Side-chain changes in a minibinder against FliW

This site on the bacterial flagellar assembly factor FliW poses a mixed chemical problem. Aromatic and aliphatic side chains lie among loops rich in polar and charged groups, beside a strand whose backbone offers hydrogen bonds. A binder has to cover the greasy surfaces while leaving each polar group a partner or access to water. Every structure and outcome described here was computed rather than measured.

The target sequence was: MKLTTVRFGEIDIDESRIFDFVLPLIGFDMLKKFVILEPNKETLFKWLQSVEDPGLAFPIISVSNLNFDYTIDLPDNVVEALKITNVESLLVMNITSIPQDDPKGTTINLLAPLVFNIDTQTAGQVVLSGSGYDISYPMFKNN

The starting minibinder, of 63 residues, was: MKIKPLPADDEYTKMPAEEIEKVLFKVTELVMKLQNTDDPEELRRLFKEFGKFPKSGNRYELV

Predicted starting complex, target first:
Amino acid sequence: MKLTTVRFGEIDIDESRIFDFVLPLIGFDMLKKFVILEPNKETLFKWLQSVEDPGLAFPIISVSNLNFDYTIDLPDNVVEALKITNVESLLVMNITSIPQDDPKGTTINLLAPLVFNIDTQTAGQVVLSGSGYDISYPMFKNN
Amino acid sequence: MKIKPLPADDEYTKMPAEEIEKVLFKVTELVMKLQNTDDPEELRRLFKEFGKFPKSGNRYELV
Repeated sequence: MKLTTVRFGEIDIDESRIFDFVLPLIGFDMLKKFVILEPNKETLFKWLQSVEDPGLAFPIISVSNLNFDYTIDLPDNVVEALKITNVESLLVMNITSIPQDDPKGTTINLLAPLVFNIDTQTAGQVVLSGSGYDISYPMFKNN
Repeated sequence: MKIKPLPADDEYTKMPAEEIEKVLFKVTELVMKLQNTDDPEELRRLFKEFGKFPKSGNRYELV
């Protein structure tokens, strides 16, 4: 299908790559369909692009290559909603906030990761209540 | 269900942490520039620059 986006122009995507956010993105509960965009495949940053709102995309990152301990305890209701049966089908990404003029001020939302199940093409934003993780964790330790 | 991100078998797995941070900063700066422009030609140029960075993977273990 062709998808119109503000930042990426018109792009051609396979409908099988669309994720159904069965657990809503917080603050955007009316938007259910998202696609992960990678301008050049396998880069550190990806974008979570709304299929329904051309102007809405979030820069997201995987912390697998970052040197810190990030254990995620998924509640049973999340496992059930996303129909998770094995770890190999999971993709975990975190939304970043990048200041307009200072990349060193970038923060990562570690409190509420995005969890994707590629086997079912379902996803959700999961608040890790009681974890102590920071919603605005500094990406760079220059403070 | 507890899961833990692990270093993937990718180009970053063999880098020192200091080098990873430099790459991360440069990629982050590029994303900042993408957010700051509406010019289609600048967007196209910036998207090409992402191809200059090492590939990354994702890996998790069940804890």

In the starting model, the binder's first strand paired with target Ile72 and Leu74. Its first helix lay across target Phe45, Trp47, Ile98, Pro103 and Phe140, its second helix met the region around target Pro39, and its second strand reached target Leu91 and Val92. Each variant was made from the running best and compared with it.

The variant with F47L in the second helix and R59K in the second strand ranked about level with the start, and was not kept. Leu47 covered target Phe8 and Pro39 as the phenylalanine had, and its backbone gained a hydrogen bond to target Asn40. Lys59, like the arginine, only grazed target Ser64. Both mutations preserved the general chemistry of their positions.

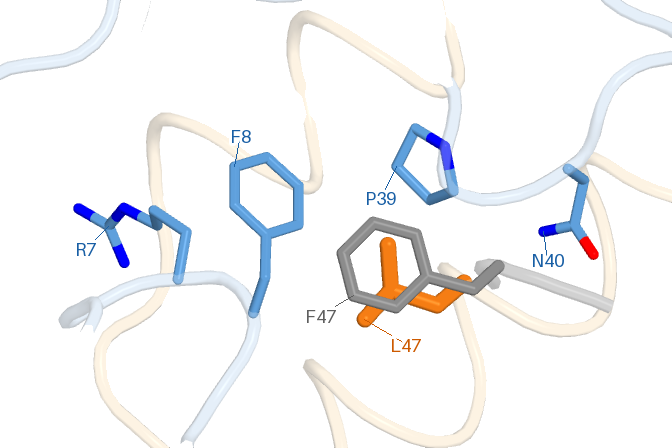
F47L, with the old side chain in gray, the new one in orange, and target Arg7, Phe8, Pro39 and Asn40 in blue. Each close-up shows one of several predicted models, with close polar atoms joined by dashes; a bond that most other predictions lack is treated as absent in the text.

I20S and V31Y, both in the first helix, gave a poorer predicted binder. Ile20 had scarcely reached target Asn65, whereas Val31 had nestled against target Phe45, Trp47 and Ile98. A tyrosine may have been too large for that space, but the variant could not be placed reliably, and neither mutation was tested alone.

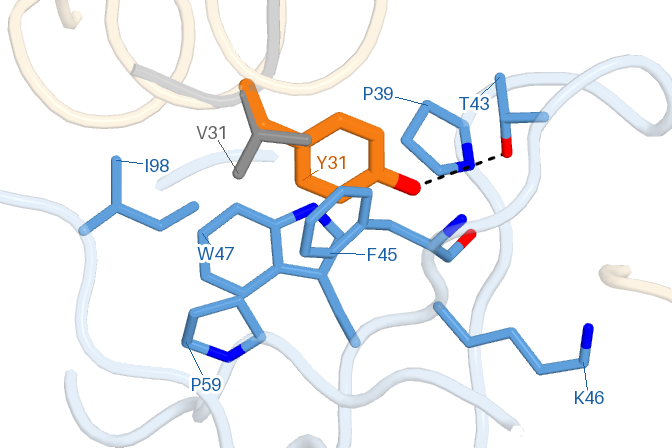
V31Y among target residues including Phe45, Trp47 and Ile98.

The predicted effect of F25Q, also in the first helix, was negative. Phe25 had rested on target Pro103, Lys104 and Phe140, and no trustworthy pose emerged with glutamine. A flexible polar amide was probably a poor substitute for a flat ring against proline and another aromatic side chain.

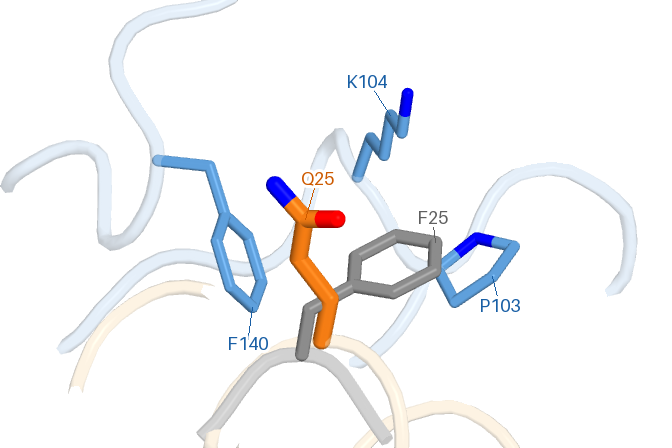
F25Q beside target Pro103, Lys104 and Phe140.

Pairing Y12I, in the loop before the first helix, with K48L in the second helix produced a variant that ranked worse. Tyr12 had lain against target Leu44 and Asn65, while Lys48 had no persistent partner. Loss of the ring seemed the likelier cause, although the mutations came together and the new binding geometry was uncertain.

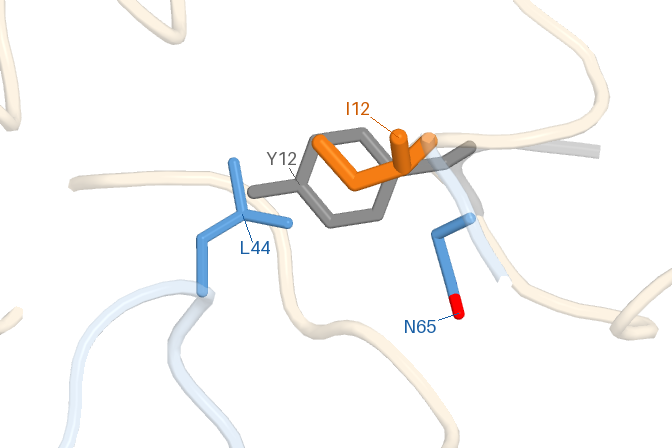
Y12I next to target Leu44 and Asn65.

With L24Q in the first helix and D38F in the loop after it, the modelled interaction got weaker. Leu24 had sat against target Leu66, Met139 and Phe140, and Asp38 had formed a salt bridge with target Arg7. The variant had no dependable pose to inspect, but either a polar group on that nonpolar patch or the missing charge could have been responsible.

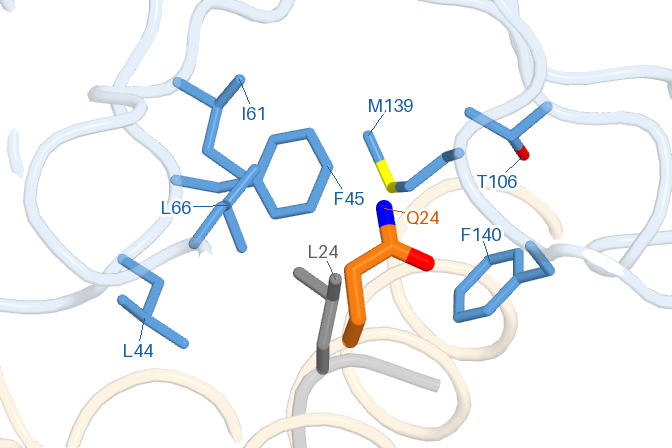
L24Q, superimposed on the earlier design's pose, with target residues including Leu66, Met139 and Phe140.

I20R, in the first helix, ranked better and became the running best. The isoleucine had only brushed target Asn65, and the arginine found no steady partner, so its own contacts did not explain the gain. Elsewhere, the backbone of binder Leu6 gained a hydrogen bond to target Ser64 as binder Pro5 lost touch with that residue, and binder Val27 and Thr28 reached target Leu44 and Met139, respectively. A charged side chain may simply have suited the rim of the interface.

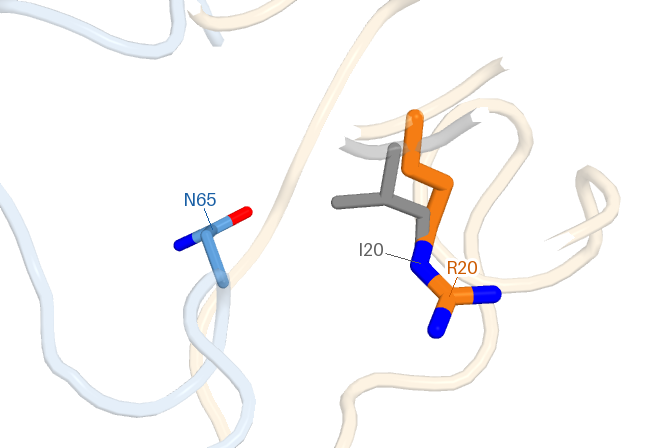
I20R near target Asn65.

L34I, near the end of the first helix, left the ranking essentially unchanged and was set aside. Leu34 had made only glancing contact with target Arg7 and Trp47 in the running best. Ile34 settled against that tryptophan and hydrogen-bonded to the arginine through its backbone. Losses elsewhere, including the hydrogen bond from binder Gln35 to the backbone of target Ile98, may have offset this closer fit.

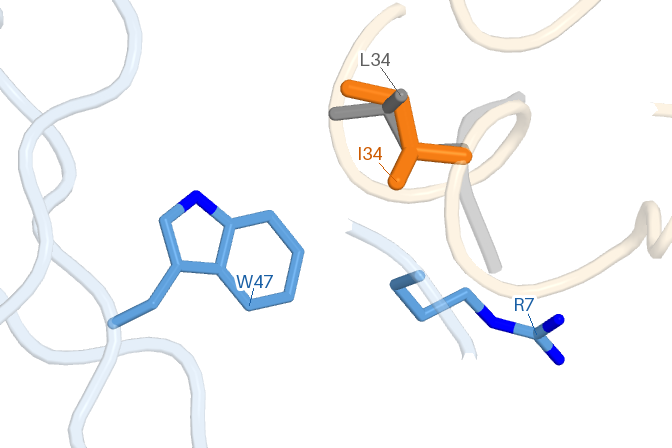
L34I with target Arg7 and Trp47.

F50K, in the second helix, made a poorer predicted binder. Phe50 had leaned on target Pro39, while the lysine merely skimmed target Glu38 and Pro39. The salt bridge between binder Asp38 and target Arg7 also disappeared. The position appeared to prefer a hydrophobic side chain, even with an acidic target residue nearby.

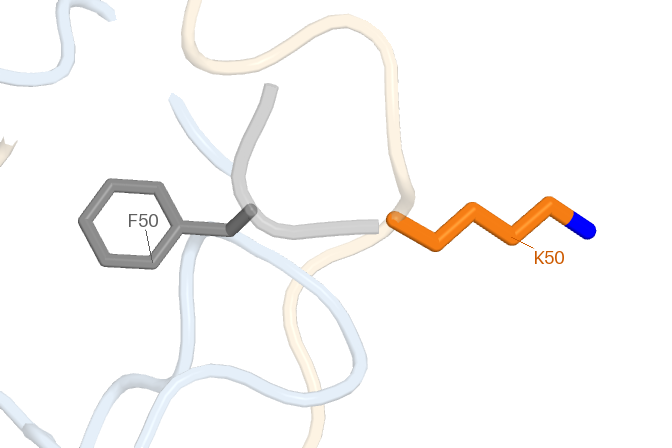
F50K, with the old binder superimposed on the new pose and no target residue near enough to draw.

Combining the loop mutation D10N with L34I had a neutral predicted effect. Asn10 formed a hydrogen bond to target Asn65, which the aspartate had hardly reached in the running best. Ile34 again engaged target Arg7 and Trp47, and binder Gln35 again lost its bond to target Ile98. The running best still carried only I20R.

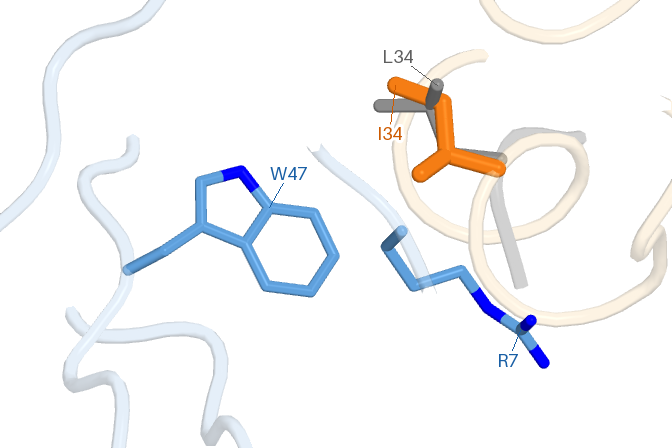
L34I in the variant also carrying D10N, beside target Arg7 and Trp47.

When L34I was combined with F50L, the modelled interaction got stronger, and both mutations were carried forward. Ile34 met target Arg7 and Trp47 as before. Leu50 lay against target Glu42, where the phenylalanine had touched target Pro39, and the backbone of binder Phe47 gained a hydrogen bond to target Asn40. Since L34I alone had been neutral, F50L appeared to make the difference, at least alongside Ile34. Leucine, unlike lysine, kept the position hydrophobic, and it may have fitted more easily than the ring.

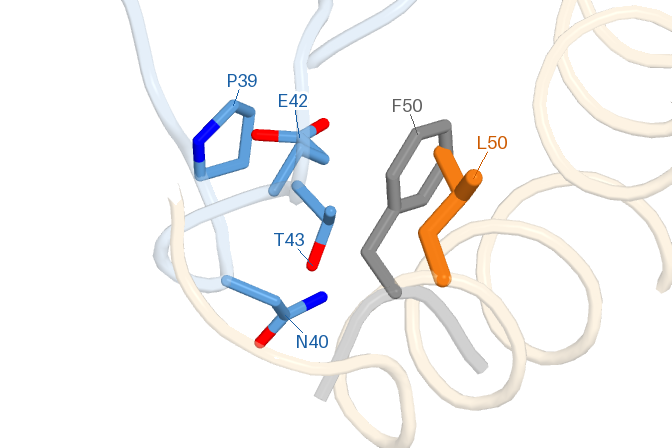
F50L with target Pro39, Asn40, Glu42 and Thr43.

D10E in the loop and E21Q in the first helix made no appreciable difference to the ranking, and were not retained. Glu10 lost the hydrogen bond that Asp10 now made to target Asn65, and Gln21 kept only faint contact with target Phe140, on which the glutamate had rested. Neither contact seemed essential in this background.

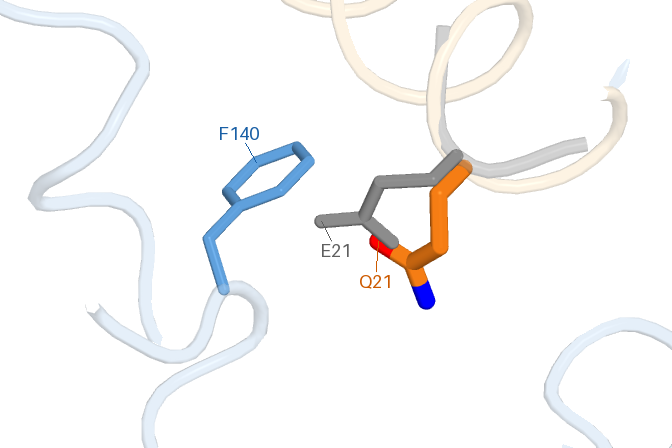
E21Q beside target Phe140.

The variant carrying L24D and V31N, both in the first helix, ranked far worse. Asp24 touched target Leu44 and Phe140 but gave up the leucine's contacts with target Leu66 and Met139. Asn31 stayed against target Phe45 and Trp47, even hydrogen-bonding to the latter, but lost target Ile98. Binder Leu6 and Ala8 also lost their backbone bonds to target Ser64. Stripping water from a carboxylate and an amide on this nonpolar surface probably cost much more than the new hydrogen bond returned, though the share of each mutation was unknown.

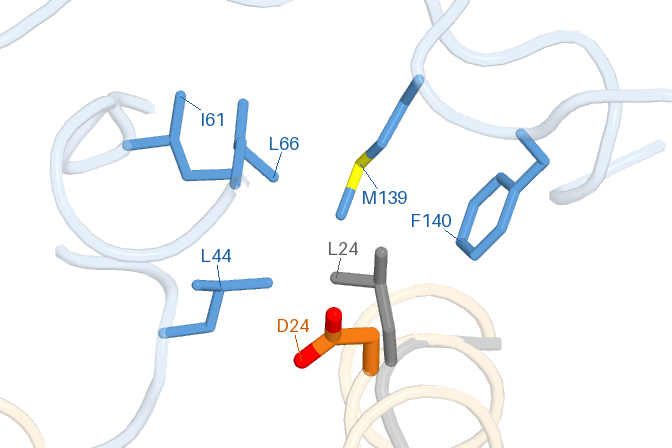
L24D among target Leu44, Ile61, Leu66, Met139 and Phe140.

Y12F in the loop and T28I in the first helix yielded a comparable predicted binder, leaving the running best as it was. Phe12 retained the tyrosine's contacts with target Leu44 and Asn65, suggesting that the hydroxyl was dispensable. Ile28 covered target Phe45, Ile98, Pro103, Thr106 and Phe140 like the threonine, but missed target Met139. Both side chains branch at the beta carbon, which may explain the tolerance.

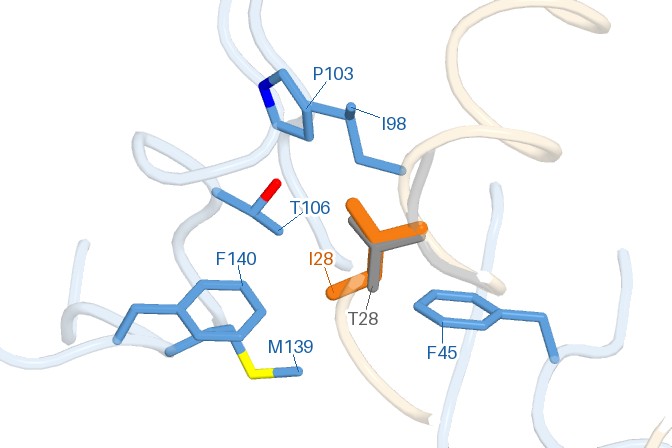
T28I with target Phe45, Ile98, Pro103, Thr106, Met139 and Phe140.

For D10N together with L43I in the second helix, the predicted effect was strongly positive, and both entered the running best. Asn10 hydrogen-bonded to target Asn65 just as the aspartate had, and Ile43 lay against target Arg7 just as the leucine had, so these contacts did not account for so large a gain. Binder Pro7 and Thr13 newly reached target Asn67, hinting that the loop around binder Asn10 had resettled. D10N had been neutral in an earlier background, but L43I was never tested alone, so the credit stayed with the pair.

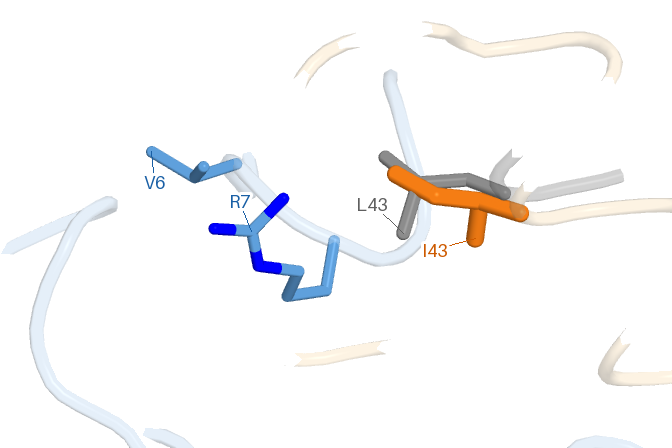
L43I next to target Val6 and Arg7.

K2R, in the first strand, ranked about the same and was not adopted. Lys2 had rested against target Asp73, whereas Arg2 formed a salt bridge with it and also touched target Thr71. Ion pairs open to water often contribute little, which may have been the case here.

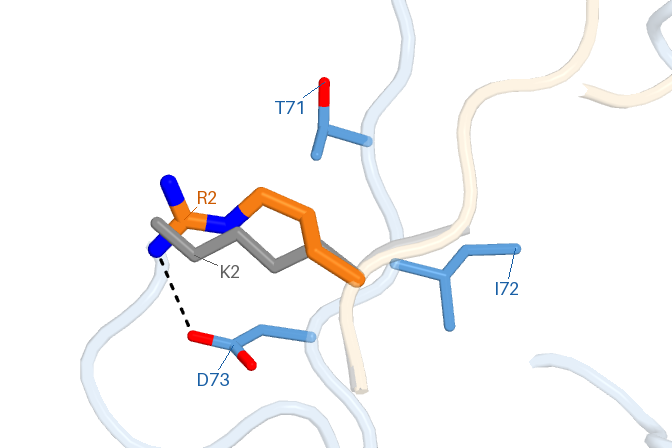
K2R alongside target Thr71, Ile72 and Asp73.

F47D in the second helix and S56V in the following loop weakened the modelled interaction. Asp47 stayed by target Pro39 and hydrogen-bonded to target Asn40, but lost the ring's contacts with target Phe8 and Trp47. Val56 kept the backbone pairing with target Glu42 and added packing, but could not replace the serine hydroxyl's bonds to the backbone of target Glu42 and Thr43. Losing either the hydrophobic cover or that hydroxyl could explain the result.

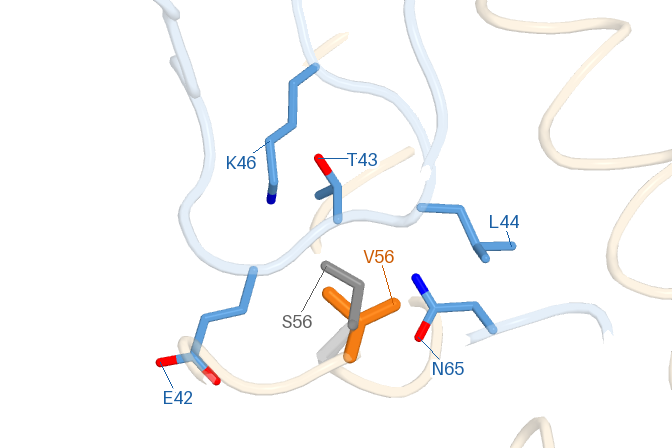
S56V with target Glu42, Thr43, Leu44, Lys46 and Asn65.

The best design overall carried D10N, I20R, L34I, L43I and F50L. It ranked far better than the start, and its interface was predicted with confidence.

Its sequence was: MKIKPLPADNEYTKMPAEEREKVLFKVTELVMKIQNTDDPEEIRRLFKELGKFPKSGNRYELV

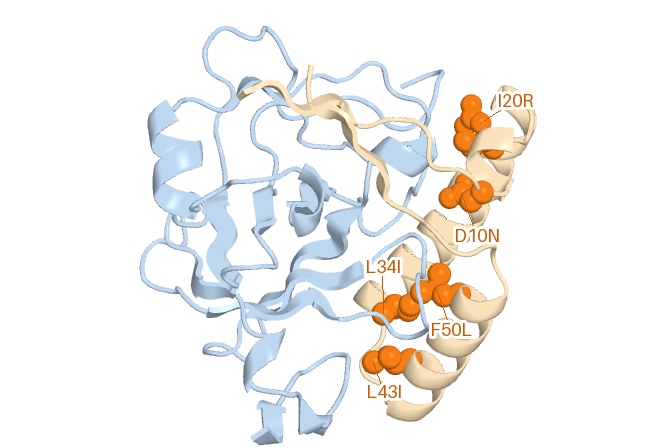
The whole final complex, with the target in pale blue, the binder in pale orange and the side chains that differ from the start as orange spheres.

The predictions favored a binder whose first helix presented a largely hydrophobic face to FliW: leucine at position 24 against target Leu66, Met139 and Phe140, an aromatic ring at 25 over target Pro103, threonine or isoleucine at 28, and a compact valine at 31 against target Phe45, Trp47 and Ile98. In the second helix they favored nonpolar side chains, with phenylalanine or leucine acceptable at 47 and leucine preferred at 50 alongside Ile34. Around this core, the best model kept the first strand's backbone pairing, a ring at binder position 12, binder Asp38 opposite target Arg7, and the hydroxyl of binder Ser56 against the target's loop backbone. Arg20 and the pair of Asn10 and Ile43 were also favored in the binder, for less evident reasons.

The models argued against polar or charged replacements at binder positions 24, 25, 31, 47 and 50, and against a bulky ring at 31, although only at 25 and 50 were these tested singly. An added hydrogen bond or salt bridge was no guarantee of stronger predicted binding, least of all where it came at the expense of hydrophobic packing.